Designing a nanobody against a Rhodanobacter DUF1653 protein

A tryptophan flanked by a leucine and a valine marks the site on this target, a DUF1653 domain-containing protein from Rhodanobacter. The three lie along one strand, which offers a binder both nonpolar side chains and backbone groups for hydrogen bonding.

The target sequence, possibly a single domain of the protein: MQPTAGIYRHYKGQRYRVLGTAHHSETMEPLVVYQALYGDHGLWVRPAAMFSETIELDGEPIARFALEQAEPDPAEPGPTGLASNDPHA

The starting binder, a nanobody (VHH): QLQLVESGGGLVQAGGSLRLSCTASGRTIVMGWFRQGPGKEREFVALIIWSDGRTYYADSVKGRFTISRDNAKNTLYLQMNSLKSEDTAVYYCAAIPESSKEEEGKAYWGKGTRVTVSS

Computed backbone of the complex, before any changes:
């Protein structure tokens, strides 16, 4: 299933923010859109299944990305309501 | 390789408006705007999911900035209203190209366009 938006910790210690989801235009495979919270703060996607996978570390199953703090779905409109009335060029 | 060309930056008075554009050379999964102010780290500004048009904004710009697109031109826009001096930065377009492979993708970046907000 698709990961909750929020701040995640990678098992190597670095933090990422999941911003939302996308879909591959032909396969409709769900993709997670996320940002590194370190270095150049790069933007990434990967299949949701790969983002949510469990890995083995010293014989222990752990999450590759562990949720530390859930955040509201960033795609929901706030008081400004911009999603339905975005201007076009 | 995906090419991104930004334009629209310049000098503007506080309270004013600017509109940035970014044209991509190919199809994308997601496009967005980031910025880097003097002595600061690169900061997320706004993002649009190409498949369904959903948008996301940093809290610092909500209500003032509007991200939008023209699918036919592969062009991303950022309308910046009610500009403040703290919006002064180089603004970068970012995009992740659509791939036929189901694997991890990383954004490509434009060269940036400078926005200066004077008081």
């Amino acid at each position: 299933m698709q990961p909750t938006a929020g701040i995640y910790r990678h098992y190597k210690g670095q933090r990422y923010r999941v911003l939302g989801t996308a879909h591959h235009s032909e396969t409709m495979e769900p993709l997670v859109v996320y940002q590194a919270l370190y270095g150049d703060h790069g933007l990434w996607v990967r299949p949701a299944a790969m983002f949510s996978e469990t890995i083995e570390l010293d014989g222990e199953p752990i999450a590759r990305f562990a949720l530390e703090q859930a955040e509201p779905d960033p795609a929901e409109p706030g008081p400004t309501g911009l999603a339905s009335n975005d201007p076009h060029a | 390789q995906l090419q991104l060309v930004e334009s629209g930056g310049g000098l503007v008075q506080a309270g004013g408006s600017l509109r940035l554009s970014c044209t991509a050379s190919g199809r994308t999964i997601v496009m967005g705007w980031f910025r880097q102010g003097p002595g600061k780290e690169r900061e997320f500004v706004a993002l649009i999911i190409w498949s369904d048009g959903r948008t996301y904004y940093a809290d610092s710009v909500k209500g003032r900035f509007t991200i939008s697109r023209d699918n036919a031109k592969n062009t991303l826009y950022l309308q910046m209203n009610s500009l403040k001096s703290e919006d002064t930065a180089v603004y970068y377009c970012a995009a992740i190209p659509e791939s036929s492979k189901e694997e991890e993708g990383k954004a490509y970046w434009g060269k940036g366009t400078r926005v200066t907000v004077s008081s």

None of these nanobodies has been made or assayed, so every structure and binding effect is a prediction. Numbering runs sequentially along each chain and follows no antibody scheme. Target residues are always labelled as such, and all others belong to the binder.

At the start, the binder's Gly105 and Ala107 pair with the backbone of target Val45 and Leu43, while Ile96 lies across both and target Trp44 between them. Leu47, Ile49, Arg54 and Tyr56 meet another strand, around target Leu19 to Ala22. Each mutant is built on and compared with the baseline, the best design so far.

1. Leu47Phe with Thr55Ala is predicted to bind more weakly, so the starting design remains the baseline. Phe47 keeps the leucine's contact with target Leu19 and adds target Val33. Ala55 makes a backbone hydrogen bond to target Glu76, where threonine only grazes that loop. These apparent gains do not explain the loss, a warning against judging a design by its contacts alone.

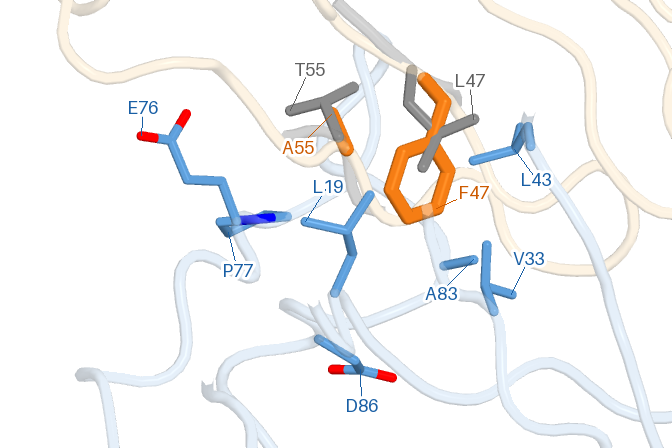
Thr55Ala and Leu47Phe near target Leu19, Val33 and Glu76, with old side chains in gray, new ones in orange and target residues in blue. Only one of the repeated predictions is pictured each time, with dashes for its possible hydrogen bonds; the text follows the consensus of the predictions, so the two can differ.

2. Ser99Thr with Glu104Met is predicted to improve binding, and both mutations enter the baseline. Residue 99 keeps its backbone hydrogen bond to target His24. Met104 gives up the glutamate's hydrogen bond to target Tyr34 and salt bridge with target Arg46, but still rests against target Trp44 and Arg46. A flexible nonpolar chain may suit this surface because it covers the tryptophan without the cost of stripping water from a charge.

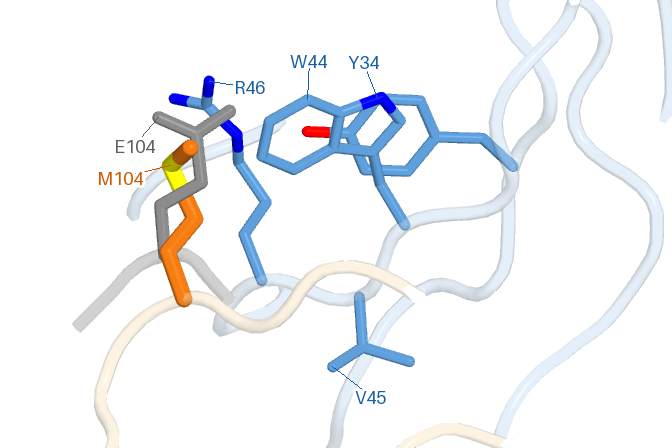
Glu104Met beside target Tyr34, Trp44 and Arg46.

3. Glu98Ser with Met104Gly is computed to be unfavorable and is dropped. Glycine has no side chain to lay against target Trp44 and Arg46. Ser98 holds target Ser25 only through a backbone hydrogen bond, where glutamate both bonds and packs. The binder also shifts, separating Ile29 from target Leu31. Either truncation could be responsible.

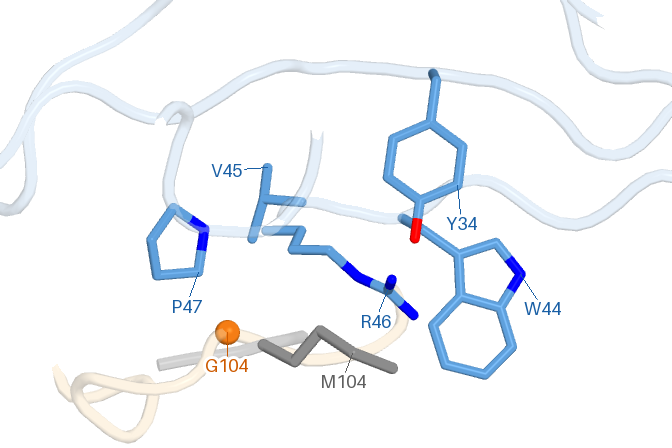
Met104Gly with target Trp44, Val45, Arg46 and Pro47.

4. Ile29Thr with Leu47Asp is predicted to impair binding severely, and the baseline stands. The original side chains make nonpolar contacts with target Leu31 and Leu19, respectively. The mutant cannot be placed reliably on the target, so its contacts are unknown. Putting a carboxylate against a leucine is a plausible cost, although the more polar residue 29 may contribute.

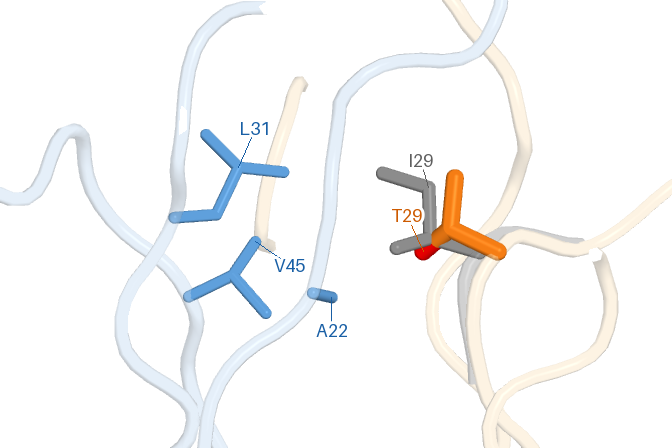
Ile29Thr, laid onto the earlier design's pose, near target Ala22, Leu31 and Val45.

5. Ile29Leu with Leu47Val leaves predicted binding about the same and is not adopted. Leu29 still meets target Leu31, while the shorter Val47 only brushes target Leu19. Elsewhere, Arg54 trades its hydrogen bonds to target Thr21 for a salt bridge with target Asp73. Set beside mutant 4, this suggests that these positions accept modest changes of shape more readily than added polarity.

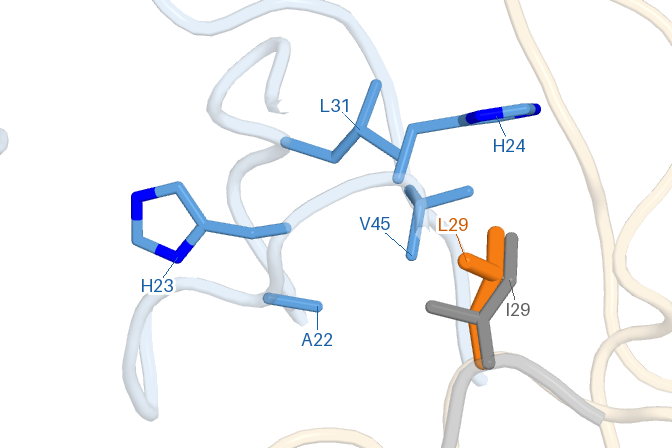
Ile29Leu among target His24, Leu31 and Val45.

6. For Leu47Ile with Thr55Lys, the predicted effect is positive, and both are carried forward. Residue 47 moves its contact from target Leu19 to target Val33. Lys55 lies along target Glu76 and pairs with its backbone, where threonine makes only slight contact. Tyr57 and Lys62 gain hydrogen bonds to the same loop, and Arg42 gains one to target Gln35. Closer engagement of the loop may explain the benefit, though neither mutation is tested alone.

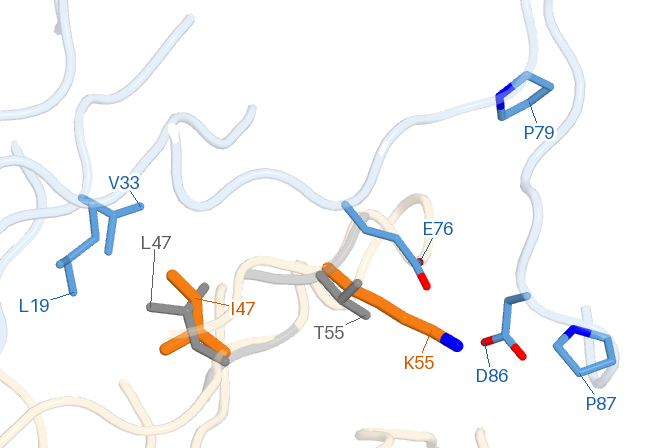
Thr55Lys and Leu47Ile with target Leu19, Val33 and Glu76.

7. Lys55Thr with Met104Asp is predicted to bind more weakly and is set aside. Thr55 preserves the backbone bond to target Glu76 but loses the packing. Asp104 forms a salt bridge with target Arg46 while letting go of target Trp44. As in mutant 2, the design with methionine is preferred to the one with an acid, suggesting that nonpolar coverage is worth more here than charge pairing.

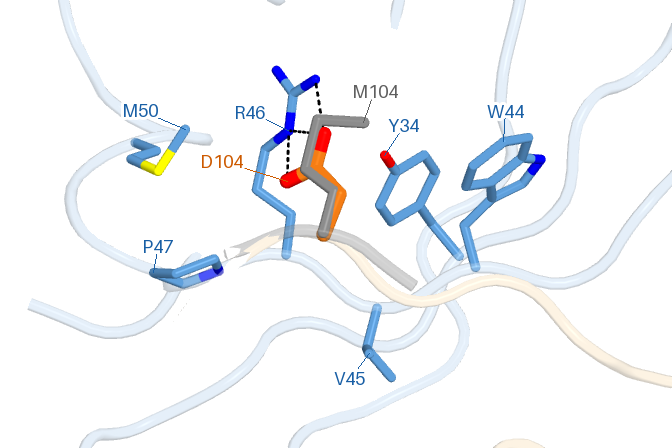
Met104Asp near target Tyr34, Trp44 and Arg46.

8. Arg27Gly with Glu98Asp is computed to be roughly neutral, so the baseline is unchanged. Arg27 only skims target Ser25 in the baseline, and glycine makes no lasting contact. Asp98 keeps a hydrogen bond to that serine despite its shorter reach. The arginine appears dispensable, and either acid seems to serve at position 98.

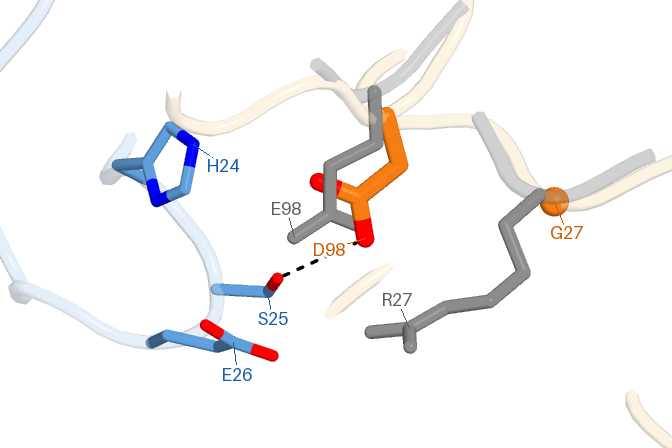
Glu98Asp and Arg27Gly beside target His24, Ser25 and Glu26.

9. Lys55Thr with Met104Gly is predicted to bind much more weakly and is discarded. Thr55 here loses both the packing and the backbone bond with target Glu76, and Gly104 leaves target Trp44 and Arg46 largely uncovered. This mutant differs from mutant 7 only at position 104, so its larger loss suggests that even aspartate offers something glycine cannot, perhaps contact with the arginine or a less flexible loop.

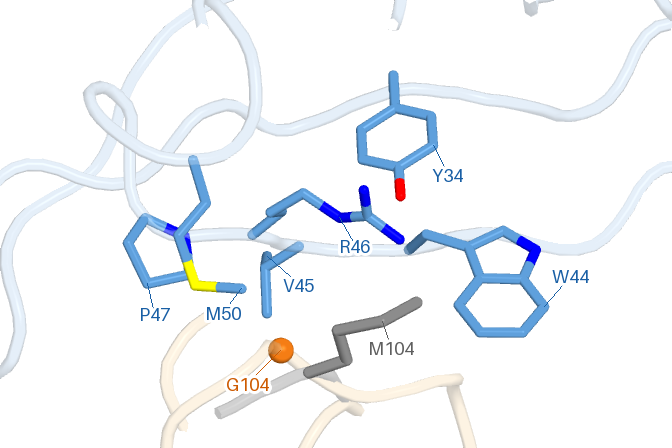
Met104Gly alongside target Trp44, Arg46, Pro47 and Met50.

10. Tyr56Val with Glu103Tyr makes little predicted difference, and neither is kept. Tyr56 contacts target Gly20, Pro74 and Ala75 and bonds to the backbone of target Thr21, whereas valine merely grazes target Leu19. Residue 103 stays at the fringe in both forms. New contacts elsewhere, including Ile29 with target Val45, may offset the missing ring.

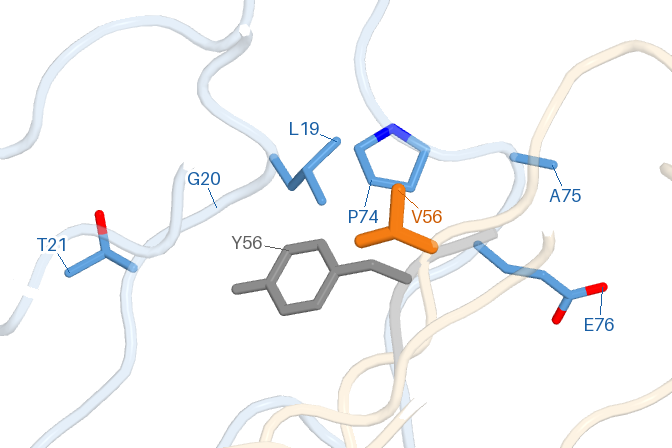
Tyr56Val with target Leu19, Gly20, Thr21 and Pro74.

11. The predicted effect of Gly53Leu with Lys55Arg is negative, leaving the baseline in place. Leu53 reaches target Pro79, which glycine does not. Arg55 retains the positive charge but sits loosely along the loop, without lysine's backbone bond and packing at target Glu76. Charge alone therefore seems insufficient at position 55, although replacing a glycine may also strain the binder's own loop.

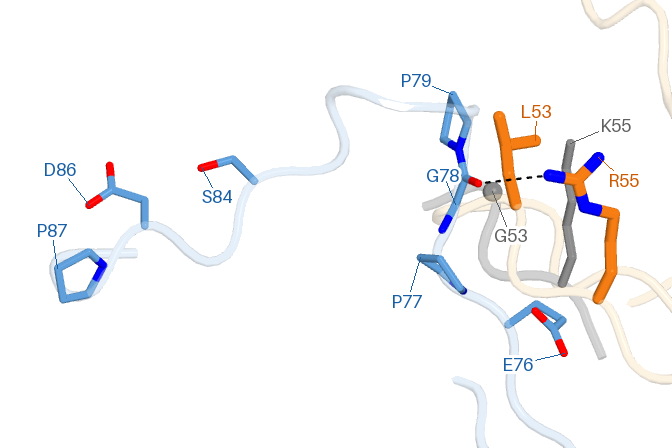
Lys55Arg and Gly53Leu along target Glu76, Pro77, Gly78 and Pro79.

12. Asp52Leu with Lys55His is predicted to impair binding and is not retained. Leu52 scarcely reaches target His23, and the aspartate has no stable partner on the target. His55 keeps the backbone bond to target Glu76 but not the packing, and Ile47 parts from target Val33. The result fits a preference for lysine, though the cost of losing Asp52 cannot be separated out.

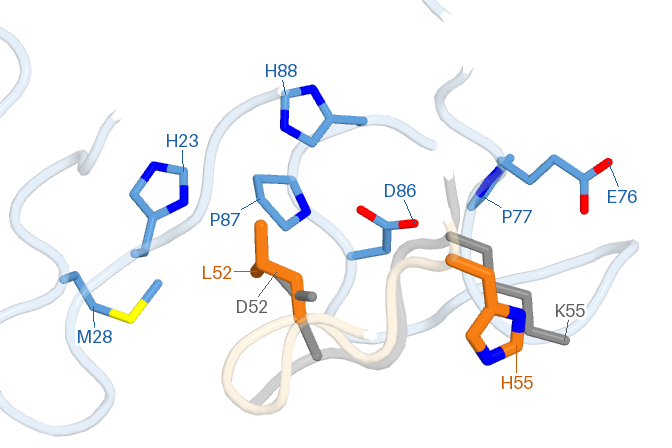
Lys55His and Asp52Leu near target His23, Glu76 and Pro77.

13. Ile96Tyr with Glu103Trp is computed to be unfavorable, so both are dropped. Unlike the peripheral glutamate, Trp103 spreads over target His24, Leu31 and Val45 through Pro47. Tyr96 keeps target Trp44 and Val45 but loses target Leu43, and Arg42 and Tyr56 lose hydrogen bonds elsewhere. The large rings may win local contact at the expense of the overall fit.

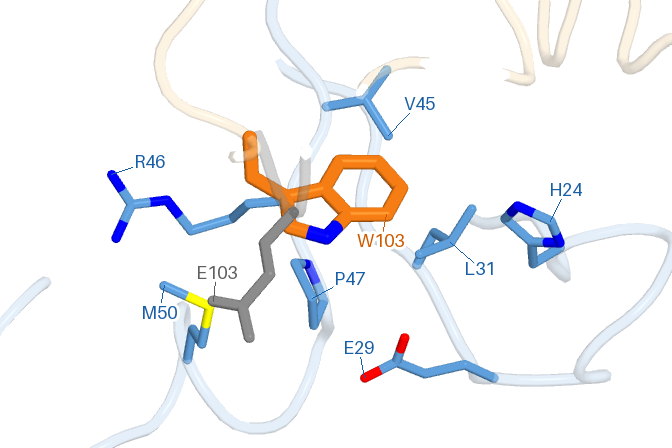
Glu103Trp among target His24, Leu31, Val45, Arg46 and Pro47.

14. Arg54Ser with Lys106Phe has a strongly negative predicted effect and is rejected. Ser54 lacks the arginine's hydrogen bonds to target Thr21. Lys106 lies against target Trp44 and forms a salt bridge with target Asp40, and phenylalanine exchanges both for contact with target Leu43. The binder moves, and Glu41 loses target His41. Removing polar anchors from separate parts of the interface together probably unsettles the pose.

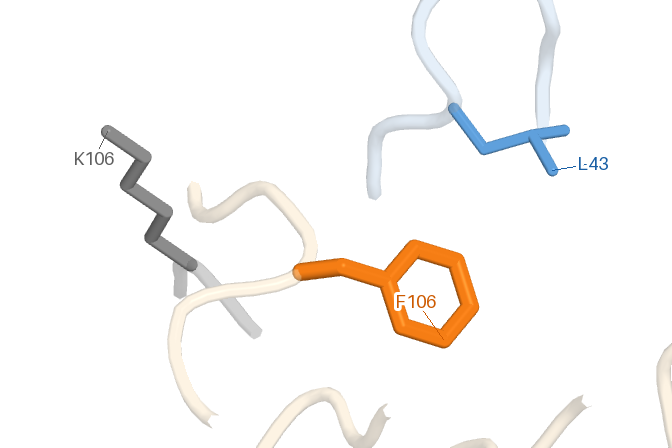
Lys106Phe beside target Leu43, with the old binder laid onto the new pose.

15. Ile49Val with Ser100Tyr is predicted to bind more tightly and becomes the baseline. Val49 keeps the contact with target Ala22 using a smaller side chain. Ser100 only brushes target His24, whereas Tyr100 settles against target Val45. Ile29 also moves onto that valine from target Leu31, and Val30 gains target Val33. Better nonpolar coverage plausibly outweighs the lost bond between Thr99 and target His24, but the credit belongs to the pair.

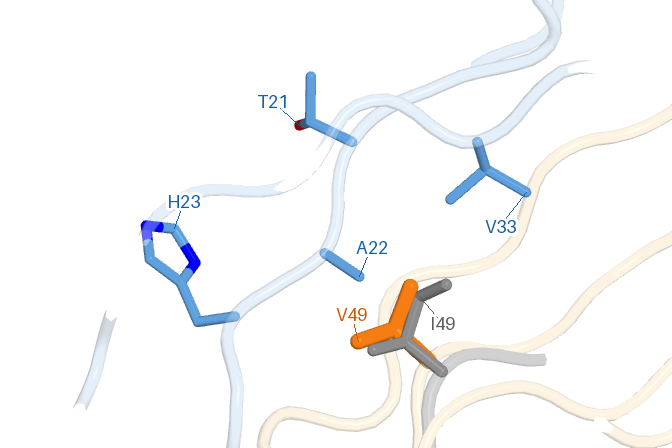
Ile49Val with target Thr21, Ala22, His23 and Val33.

16. With Val49Ser and Arg54Tyr, predicted binding is essentially unchanged, and the baseline holds. Ser49 still meets target Ala22. Tyr54 forfeits the arginine's hydrogen bonds to target Thr21 and His23, but Ser51 gains one to the backbone of that histidine, perhaps in compensation. Arg54 thus appears replaceable here, which hints that losing Lys106 matters in mutant 14.

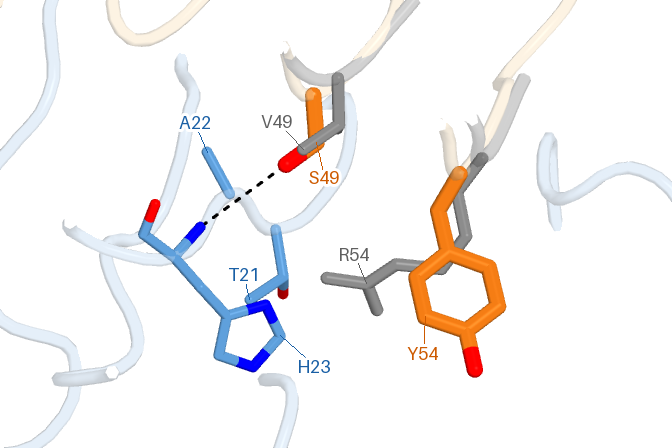
Val49Ser and Arg54Tyr beside target Thr21, Ala22 and His23.

17. Val49Tyr with Glu98Asp is computed to be highly unfavorable and is discarded. Tyr49 extends beyond target Ala22 to bond with the backbone of target Leu19 and Gly20 and to touch target Val33, which Val30 and Ile47 both lose. Asp98 keeps a bond to target Ser25 but not to target His24. Since Glu98Asp is tolerated in mutant 8, the likelier cause is the tyrosine crowding its neighbors off the target.

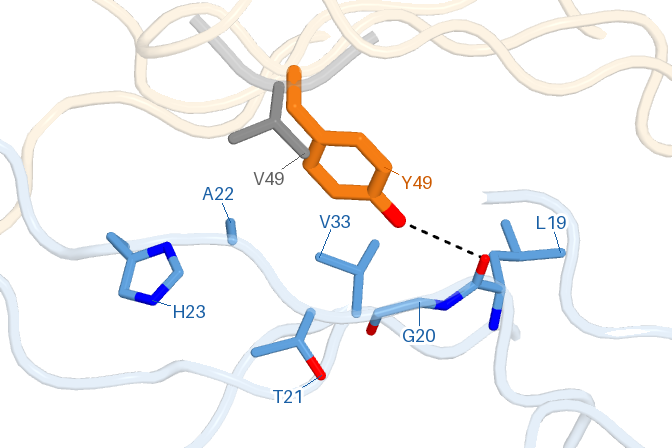
Val49Tyr with target Leu19 through His23 and Val33.

18. Val30Met with Gly105Val is predicted to bind about as well as the baseline and is not carried forward. Residue 30 switches from target Val33 to target Leu43. Val105 preserves the backbone bond to target Val45 and adds packing there, but Ile29 and Tyr100 lose their contact with that valine. The mutant seems to exchange one way of covering the surface for another.

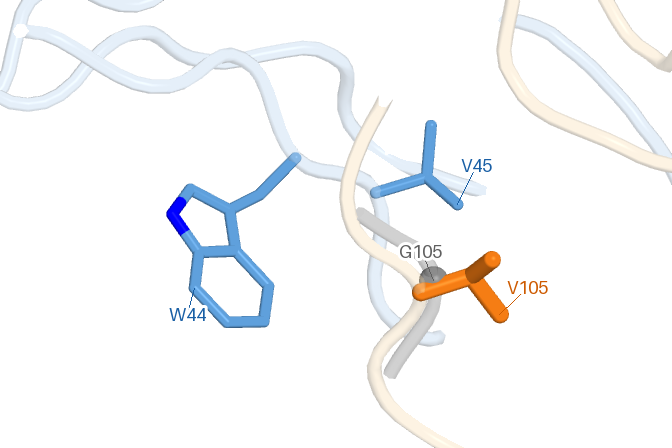
Gly105Val next to target Trp44 and Val45.

19. Ile29His with Ile96Phe is predicted to impair binding greatly, and neither is adopted. His29 loses the isoleucine's contact with target Val45 and only grazes target Leu31. Phe96 retains target Leu43, Trp44 and Val45, so the contacts hardly account for the size of the loss. A polar residue at 29 and a ring at 96 are both suspect, echoing mutants 4 and 13.

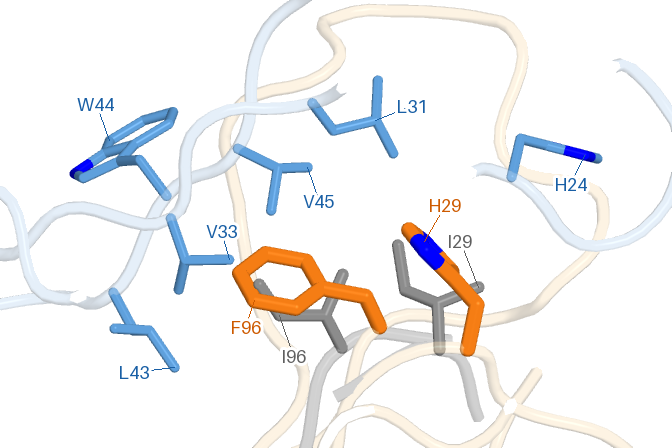
Ile96Phe and Ile29His among target Leu31, Leu43, Trp44 and Val45.

The best design overall is mutant 15, which carries Leu47Ile, Ile49Val, Thr55Lys, Ser99Thr, Ser100Tyr and Glu104Met. It is predicted to bind much more tightly than the starting nanobody, and its interface is modelled with confidence.

Its sequence: QLQLVESGGGLVQAGGSLRLSCTASGRTIVMGWFRQGPGKEREFVAIIVWSDGRKYYADSVKGRFTISRDNAKNTLYLQMNSLKSEDTAVYYCAAIPETYKEEMGKAYWGKGTRVTVSS

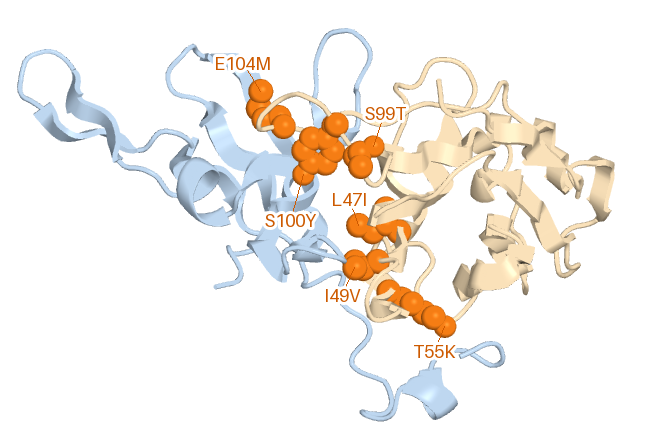
The whole final complex, with the target in pale blue, the binder in pale orange and the side chains that differ from the start as orange spheres.

The predictions favor a binder that pairs with the backbone around target Trp44 and covers that strand with nonpolar groups. Residues 105 and 107 supply the backbone bonds, while Ile96, Met104, Tyr100 and an aliphatic residue at 29 supply the cover. Lys106 both lies against the tryptophan and pairs with target Asp40. Near target Ala22 and Val33, the preference is for a small residue at 49 and a branched aliphatic one at 47. Lysine is favored at 55, where it combines packing and a backbone bond with target Glu76, and either acid at 98 can reach target Ser25.

Because the mutations come in pairs, these assignments remain inferences. The predictions lean against polar residues at 29, a charge at 47, aromatic rings at 47, 49 or 96, glycine or an acid at 104, and replacement of the lysines at 55 and 106. They also discourage adding bulk for the sake of contact, since a larger side chain can displace neighbors that already fit the target.